# Side-chain changes in a minibinder against a Ligilactobacillus helix-turn-helix protein

A lone phenylalanine stands out among the aliphatic and polar residues of the site examined here, on a helix-turn-helix type 11 domain-containing protein from Ligilactobacillus. A 67-residue minibinder with three helices was varied against this target. All structures and all effects on binding came from computation, not from experiment.

Target sequence: MTINGIPTTDKHIIAIYNLLLNATLEKPIRTSFLKAATGLNERTIRDRINRLVFDYGIPAGTTRTQNAGYFIAKTEEELKAIYLPILAQGKEELRRVSKLKENFTNWNKEEQ

Starting binder sequence: MSEEEKEAEENFREFLRRLREIYLKYYGKEEGEKIFKEGEKAFREQGDLSPEEMEKFLKVAEAALKQ

Here is the predicted structure of the unmutated complex.
């Protein structure tokens, strides 16, 4: 089978992809529903969704701030609902990295 | 209860029966029954499923669990 023109034999990715095809922001597929269909735990399901994004080019995701439900974005509004919380988190992580590097330098200057 | 609501409830009961058979087939009686009880909760939480969504789920689950 191919997903977005890319071959796959992973039955779990295929199953998750097929269940997500009609999911939307308004009617997402809950993680518990995906667990029931595949027999996978939540971490593995998240890994397979991540692979749909990175390896198959599918704009799949969740809003993180609502019921842990997955969908494929079909509009700009849906896409923003997925990525804006991720972008905010990433900005905070970059701020934390910058602060750690600054603190390391300052903290260790007094040892000289 | 409307005739449409009665039909939907019958369709959902048949869906659950077929799902239980899939779980028992691939997990065995004891584990399959346990997983079915957990799965039933998931379907009620998911919300209303159309007959097409139910059939799609059964096909997907059969394929995912078969091996």
């Amino acid at each position: 089978m191919t997903i977005n023109g890319i071959p796959t034999t992973d039955k779990h990715i295929i199953a998750i992809y097929n269940l997500l095809l009609n999911a939307t922001l308004e009617k997402p597929i809950r993680t518990s529903f995906l667990k029931a269909a595949t027999g996978l735990n939540e971490r593995t399901i998240r890994d397979r969704i991540n692979r749909l994004v990175f390896d198959y080019g599918i704009p799949a995701g969740t809003t993180r701030t609502q019921n842990a439900g997955y969908f494929i974005a079909k509009t700009e509004e849906e896409l923003k609902a997925i990525y804006l919380p991720i972008l905010a988190q990433g900005k905070e992580e970059l701020r934390r990295v910058s602060k750690l590097k600054e603190n390391f330098t300052n903290w260790n200057k007094e040892e000289q | 209860m409307s005739e449409e609501e009665k039909e939907a409830e019958e369709n959902f009961r048949e869906f659950l029966r077929r799902l239980r058979e899939i779980y028992l087939k691939y997990y065995g009686k004891e584990e399959g029954e346990k997983i079915f009880k957990e799965g039933e909760k998931a379907f009620r939480e998911q919300g209303d499923l159309s007959p097409e969504e139910m059939e799609k789920f059964l096909k997907v689950a059969e394929a995912a669990l078969k091996q």

A script made each design by changing the best binder up to that point, called the template. The first template was the starting sequence, which could not be placed on the target with confidence.

## 1. D48N + K56R

The D48N + K56R design scored below the template. It removed a negative charge from a binder loop and exchanged one basic side chain for another in helix 3. Neither sequence had a reliable pose, so contacts could not explain the decline.

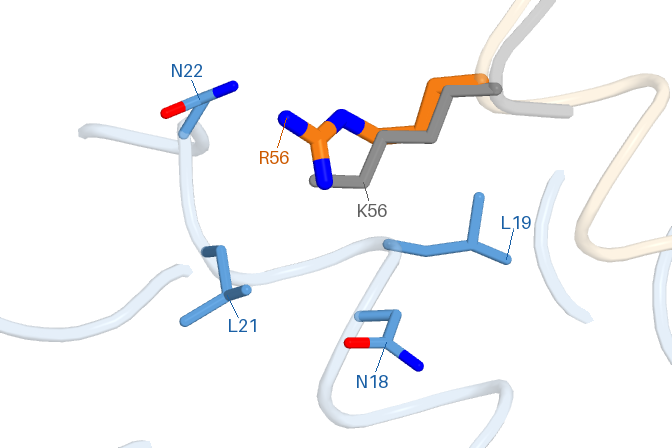
K56R near target Asn18, Leu19, Leu21 and Asn22, with the old side chain in gray, the new one in orange and target residues in blue. Dashes in these pictures mark polar contacts in a single prediction; the discussion ignores those that don't recur across predictions.

## 2. E53D

E53D was expected to hurt binding and was not kept. It preserved a negative charge in binder helix 3 while shortening the side chain by one methylene. The binder's placement remained uncertain, leaving the cause unknown.

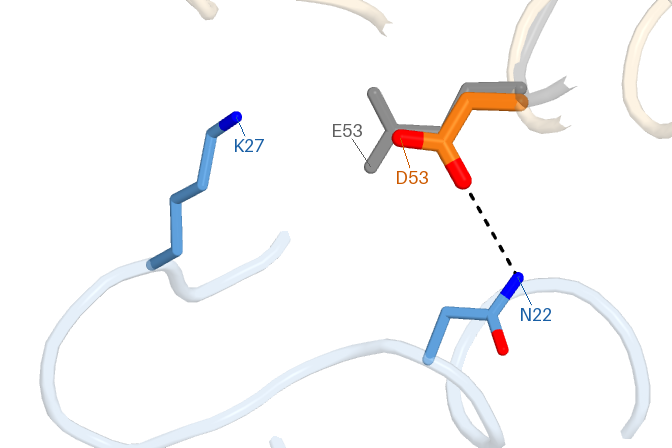
E53D beside target Asn22 and Lys27.

## 3. E10A + F43A + L65F

E10A + F43A + L65F scored far above the template and replaced it. The binder now adopted a defined pose. Its Phe65, in the terminal loop, lay against target Thr38 and Gly39; Ala43 in binder helix 2 grazed target Phe33; and Ala10 in binder helix 1 made no consistent contact.

An aromatic ring can cover the backbone exposed at a glycine, and removing the ring at binder position 43 may have made room for target Phe33. Both explanations were plausible, but no change was tested alone.

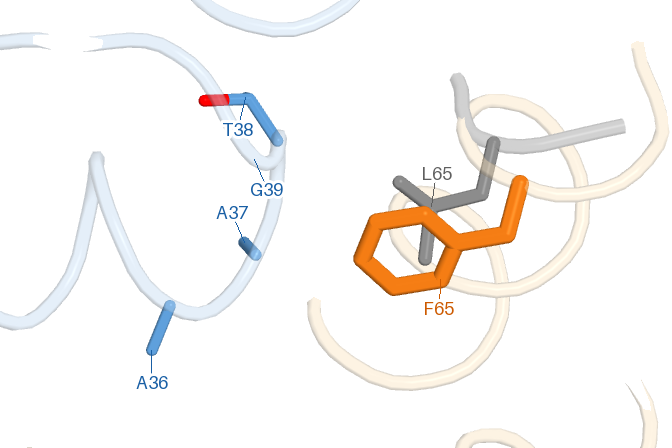
L65F with target Ala36, Ala37, Thr38 and Gly39.

## 4. A42K + A43I + E52M

A42K + A43I + E52M was expected to hurt binding greatly and was discarded. In the template, binder Ala42 rested against target Ser32, while binder Ala43 and Glu52 lightly touched target Phe33 and Asn22, respectively. The new design had no reliable pose. Two larger side chains on this face of helix 2 may have crowded the target, although the change at position 52 could also have contributed.

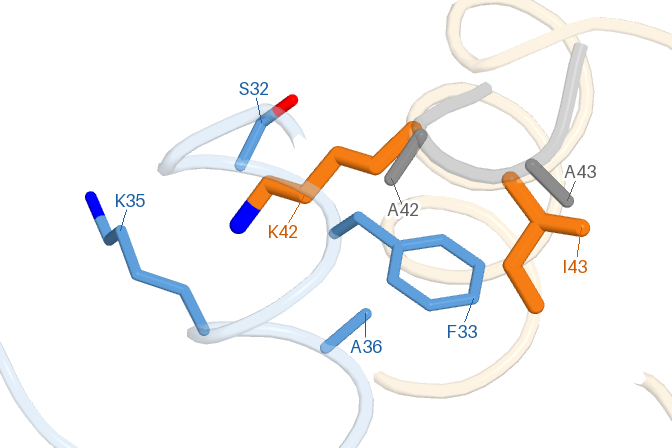
A42K + A43I with target Ser32, Phe33, Lys35 and Ala36.

## 5. E52K + E53I

With E52K + E53I, the design scored below the template, which was retained. Binder Lys52 brushed target Asn22 much as the glutamate had. Binder Glu53 had formed a salt bridge with target Lys27, whereas Ile53 packed against target Asn22 and Phe33. Binder Asp48 also traded its backbone hydrogen bond to target Lys27 for a salt bridge. The new contacts apparently did not make up for the old ones, though the charge reversal at position 52 may have carried its own cost.

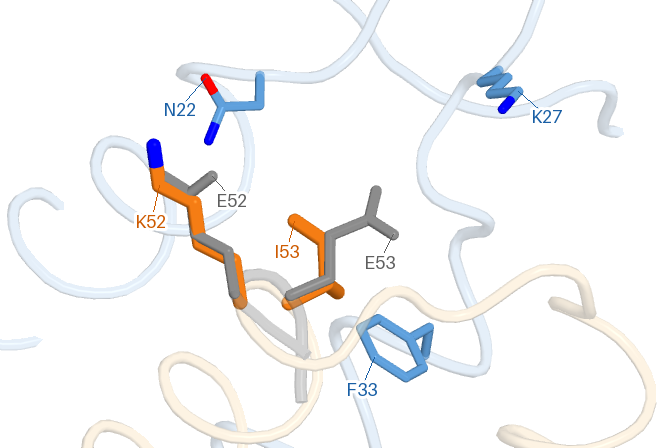
E52K + E53I near target Asn22, Lys27 and Phe33.

## 6. N11D

N11D scored about level with the template and was not adopted. Neither asparagine nor aspartate at this position in binder helix 1 held a contact with the target, which fitted the neutral result. Binder Ala61 gained packing against target Ala37, without evident benefit.

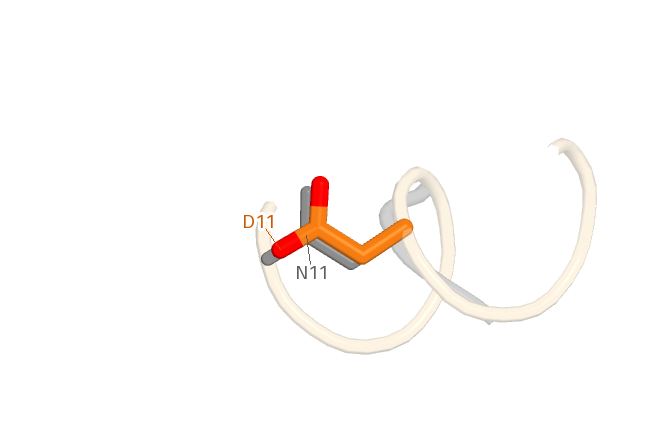
N11D, with no target residue near enough to be drawn.

## 7. L49V + A61M

L49V + A61M scored far below the template. Leu49 in the binder loop had packed against target Phe33, a contact the shorter valine did not maintain. Met61 in binder helix 3 packed against target Ala37, which the alanine had only grazed, but binder Val60 and Ala64 lost their respective contacts with target Ala37 and Thr38. The methionine may have propped the helix away from the surface, although its effect could not be separated from that of the valine.

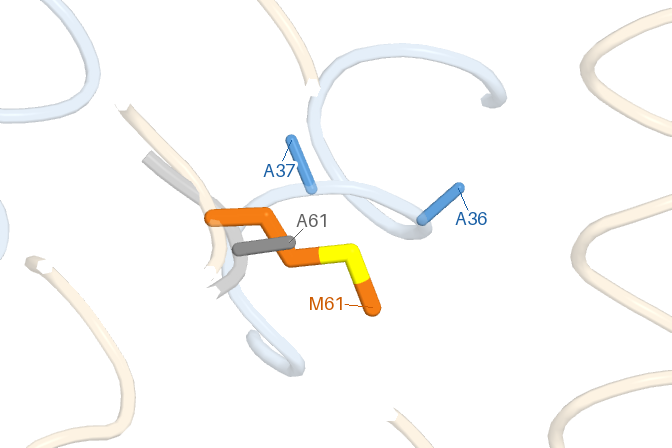
A61M opposite target Ala36 and Ala37.

## 8. E53Q + A61L

E53Q + A61L was expected to hurt binding severely, and the template stood. No dependable pose remained. Glutamine lacked the charge that had paired binder Glu53 with target Lys27, and leucine added bulk opposite target Ala37. Both enlargements of binder Ala61 had thus accompanied large declines, suggesting limited room there, but each had come with a second change.

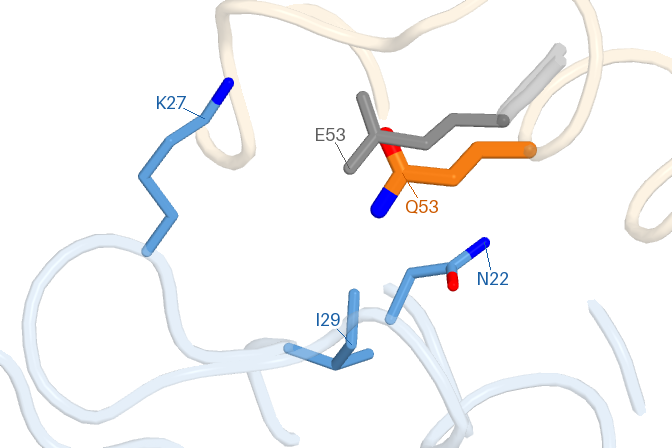
E53Q with target Asn22, Lys27 and Ile29.

## 9. F57L

F57L alone scored far below the template and was dropped. Phe57, in binder helix 3, had spanned target Phe33, Ala36 and Ala37; with leucine, the binder could no longer be placed confidently. Hydrophobic character alone therefore seemed insufficient. A broad, flat ring was probably better able to meet the target's phenylalanine while also covering the two small alanines.

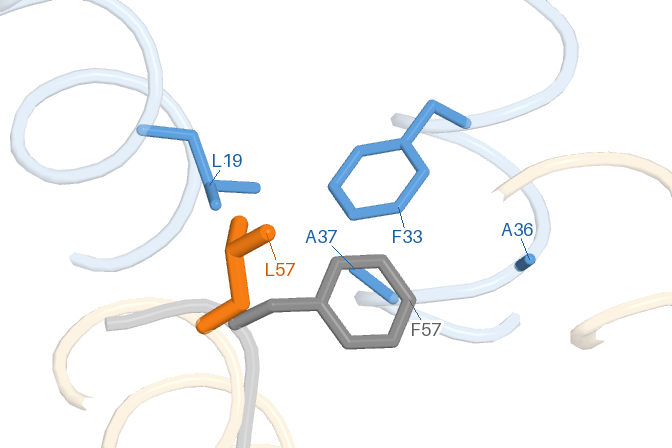
F57L among target Leu19, Phe33, Ala36 and Ala37.

## 10. A64M

A64M was expected to help binding greatly, and this design became the template. Near the end of binder helix 3, alanine had reached only target Thr38. Methionine kept that contact and extended to target His12, Ala15 and Leu40, while a hydrogen bond appeared between the backbones of binder Ala61 and target Ala37. As the only change, it accounted for the gain, probably because its long, flexible, nonpolar side chain filled space that alanine had left empty.

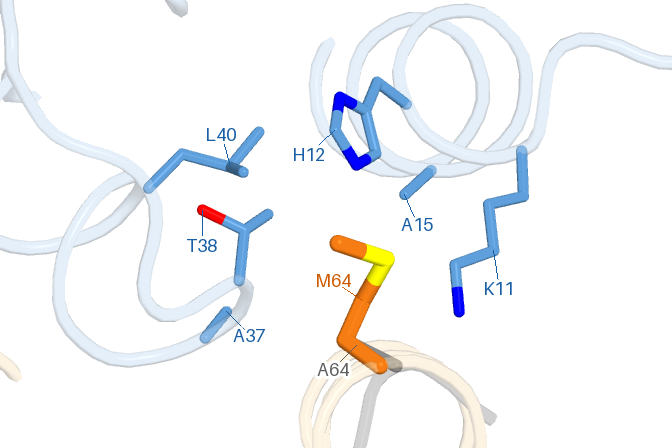
A64M with target Lys11, His12, Ala15, Ala37, Thr38 and Leu40.

## 11. L24I + K29R

L24I + K29R was expected to make little difference and was not carried forward. Both changes were conservative, one in binder helix 1 and the other in helix 2, and neither position engaged the target consistently before or after.

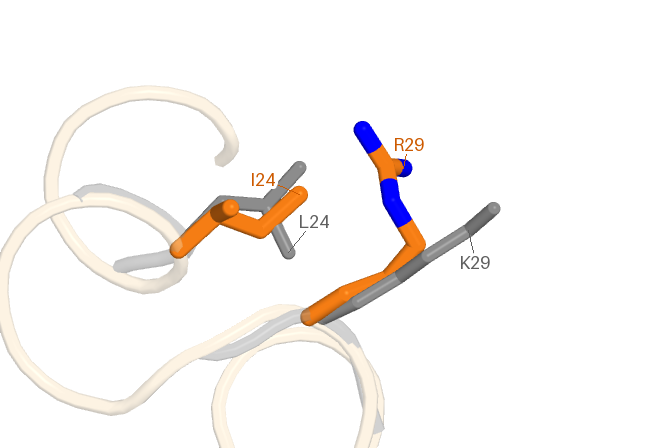
L24I + K29R, with no target residue within drawing range.

## 12. G47Q

The G47Q design scored on a par with the template, which stayed in place. Glutamine in this binder loop made only the marginal contact with target Lys27 that glycine had made. The position seemed to accept a side chain without gaining anything from it.

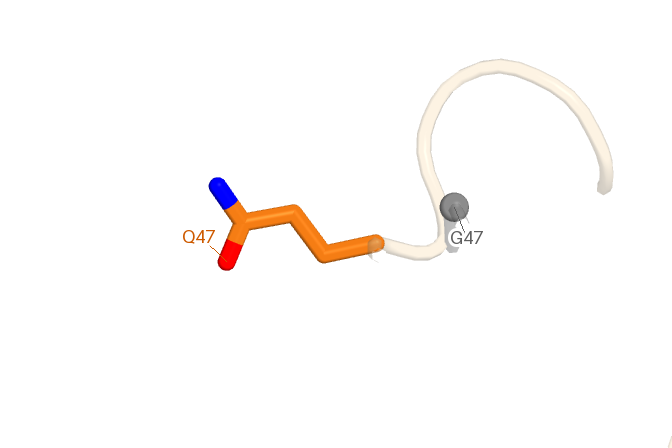
G47Q, with no target residue close enough to be shown.

## 13. L24I + D48N

L24I + D48N was expected neither to help nor to hurt appreciably, and was set aside. Binder position 24 again had no lasting target contact, and binder Asn48 preserved the backbone hydrogen bond to target Lys27. A bond made through the main chain need not depend on side-chain charge, which may explain the tolerance. Binder Gln67 lost its packing against target Lys11 at no apparent cost.

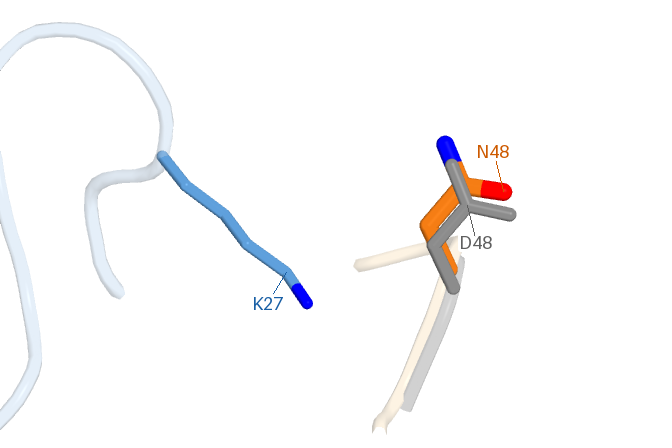
D48N beside target Lys27.

## 14. Q46H + M64A

Q46H + M64A scored far below the template and was rejected. Gln46, in binder helix 2, had hydrogen-bonded to the backbone of target Pro28 and Arg30 while lying against target Ile29 and Phe33. Binder Met64 had covered target His12, Ala15, Thr38 and Leu40. The new design lacked a reliable pose.

Undoing the gain of design 10 probably explained part of the decline. However, Ala64 had been compatible with a defined pose in design 3, suggesting that the rigid histidine ring was also a poor substitute for the glutamine amide.

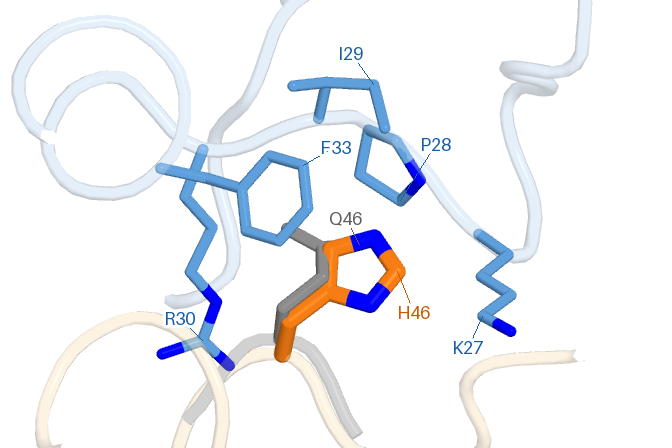
Q46H with target Lys27, Pro28, Ile29, Arg30 and Phe33.

## 15. F15M + K56R

F15M + K56R scored above the template and took its place. Position 15 in binder helix 1 had no persistent target contact with either side chain. Binder Lys56 had hydrogen-bonded to the backbone of target Asn18 and packed against target Asn18 and Leu19; arginine retained only the packing against Asn18. The backbone bond between binder Ala61 and target Ala37 also disappeared, as did the contact of binder Gln67 with target Lys11.

These losses did not explain the improvement. K56R had also been part of the lower-scoring design 1, with a different partner and template, so neither change could be credited individually.

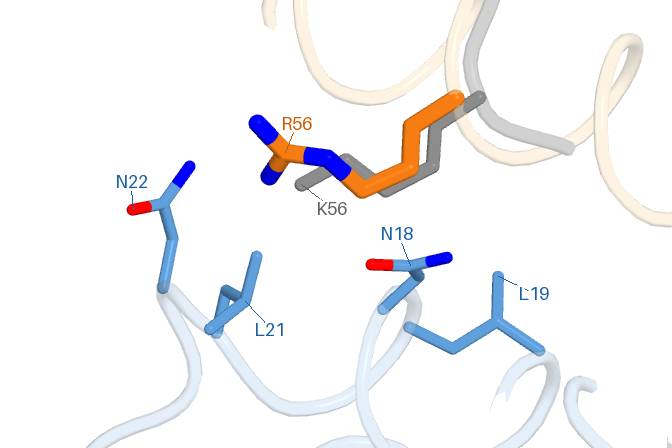
K56R alongside target Asn18, Leu19, Leu21 and Asn22.

## 16. Q46T + V60L

Q46T + V60L was expected to hurt binding substantially and was not kept. The binder's placement became uncertain. Threonine was probably too short to reproduce the hydrogen bonds from binder Gln46 to the target backbone. Binder Val60 had fitted against target Ala15, Leu19 and Ala37, where the longer leucine may have caused crowding. Either change, or both, could have been responsible.

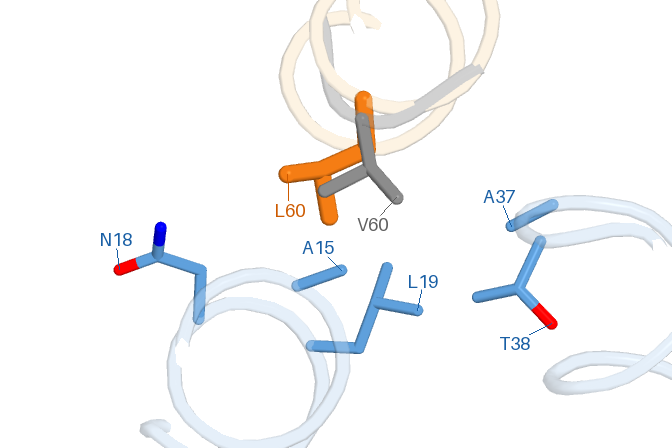
V60L laid onto the template's pose, with target Ala15, Asn18, Leu19, Ala37 and Thr38.

## The resulting binder

Design 15 was the best overall. It carried E10A + F15M + F43A + K56R + A64M + L65F, scored far above the starting binder and had a confidently predicted interface.

Final binder sequence: MSEEEKEAEANFREMLRRLREIYLKYYGKEEGEKIFKEGEKAAREQGDLSPEEMERFLKVAEAMFKQ

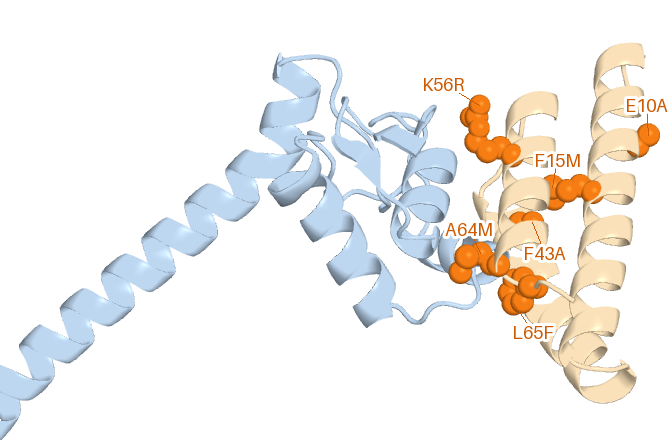
The whole final complex, with the target in pale blue, the binder in pale orange and side chains that differ from the start as orange spheres.

## What the predictions favored

The predictions favored a nonpolar face along binder helix 3 and the loop after it. This comprised an aromatic Phe57 over target Phe33, Ala36 and Ala37; a compact Val60 against target Ala15, Leu19 and Ala37; a long Met64 reaching target Lys11, His12, Ala15, Thr38 and Leu40; and Phe65 over target Thr38 and Gly39. The evidence was strongest at positions 57 and 64, where single changes had large effects. Binder Leu49 added cover for target Phe33, and binder Arg56 lay against target Asn18.

Polar contacts bordered this face. Binder Gln46 offered an amide to the backbone of target Pro28 and Arg30, binder Tyr23 bonded to the backbone of target Ala36, and binder Glu53 supplied a negative charge for target Lys27. Binder Glu45 and Asp48 made backbone hydrogen bonds to target Arg30 and Lys27, respectively.

The predictions disfavored leucine at binder position 57 and alanine at 64. On the weaker evidence of combined changes, they also argued against enlarging binder Ala42, Ala43, Val60 or Ala61, shortening Leu49, replacing Gln46 or neutralizing Glu53. Added bulk appeared useful where there was space to fill, as at position 64, while small residues seemed preferable where the binder and target helices already lay close together.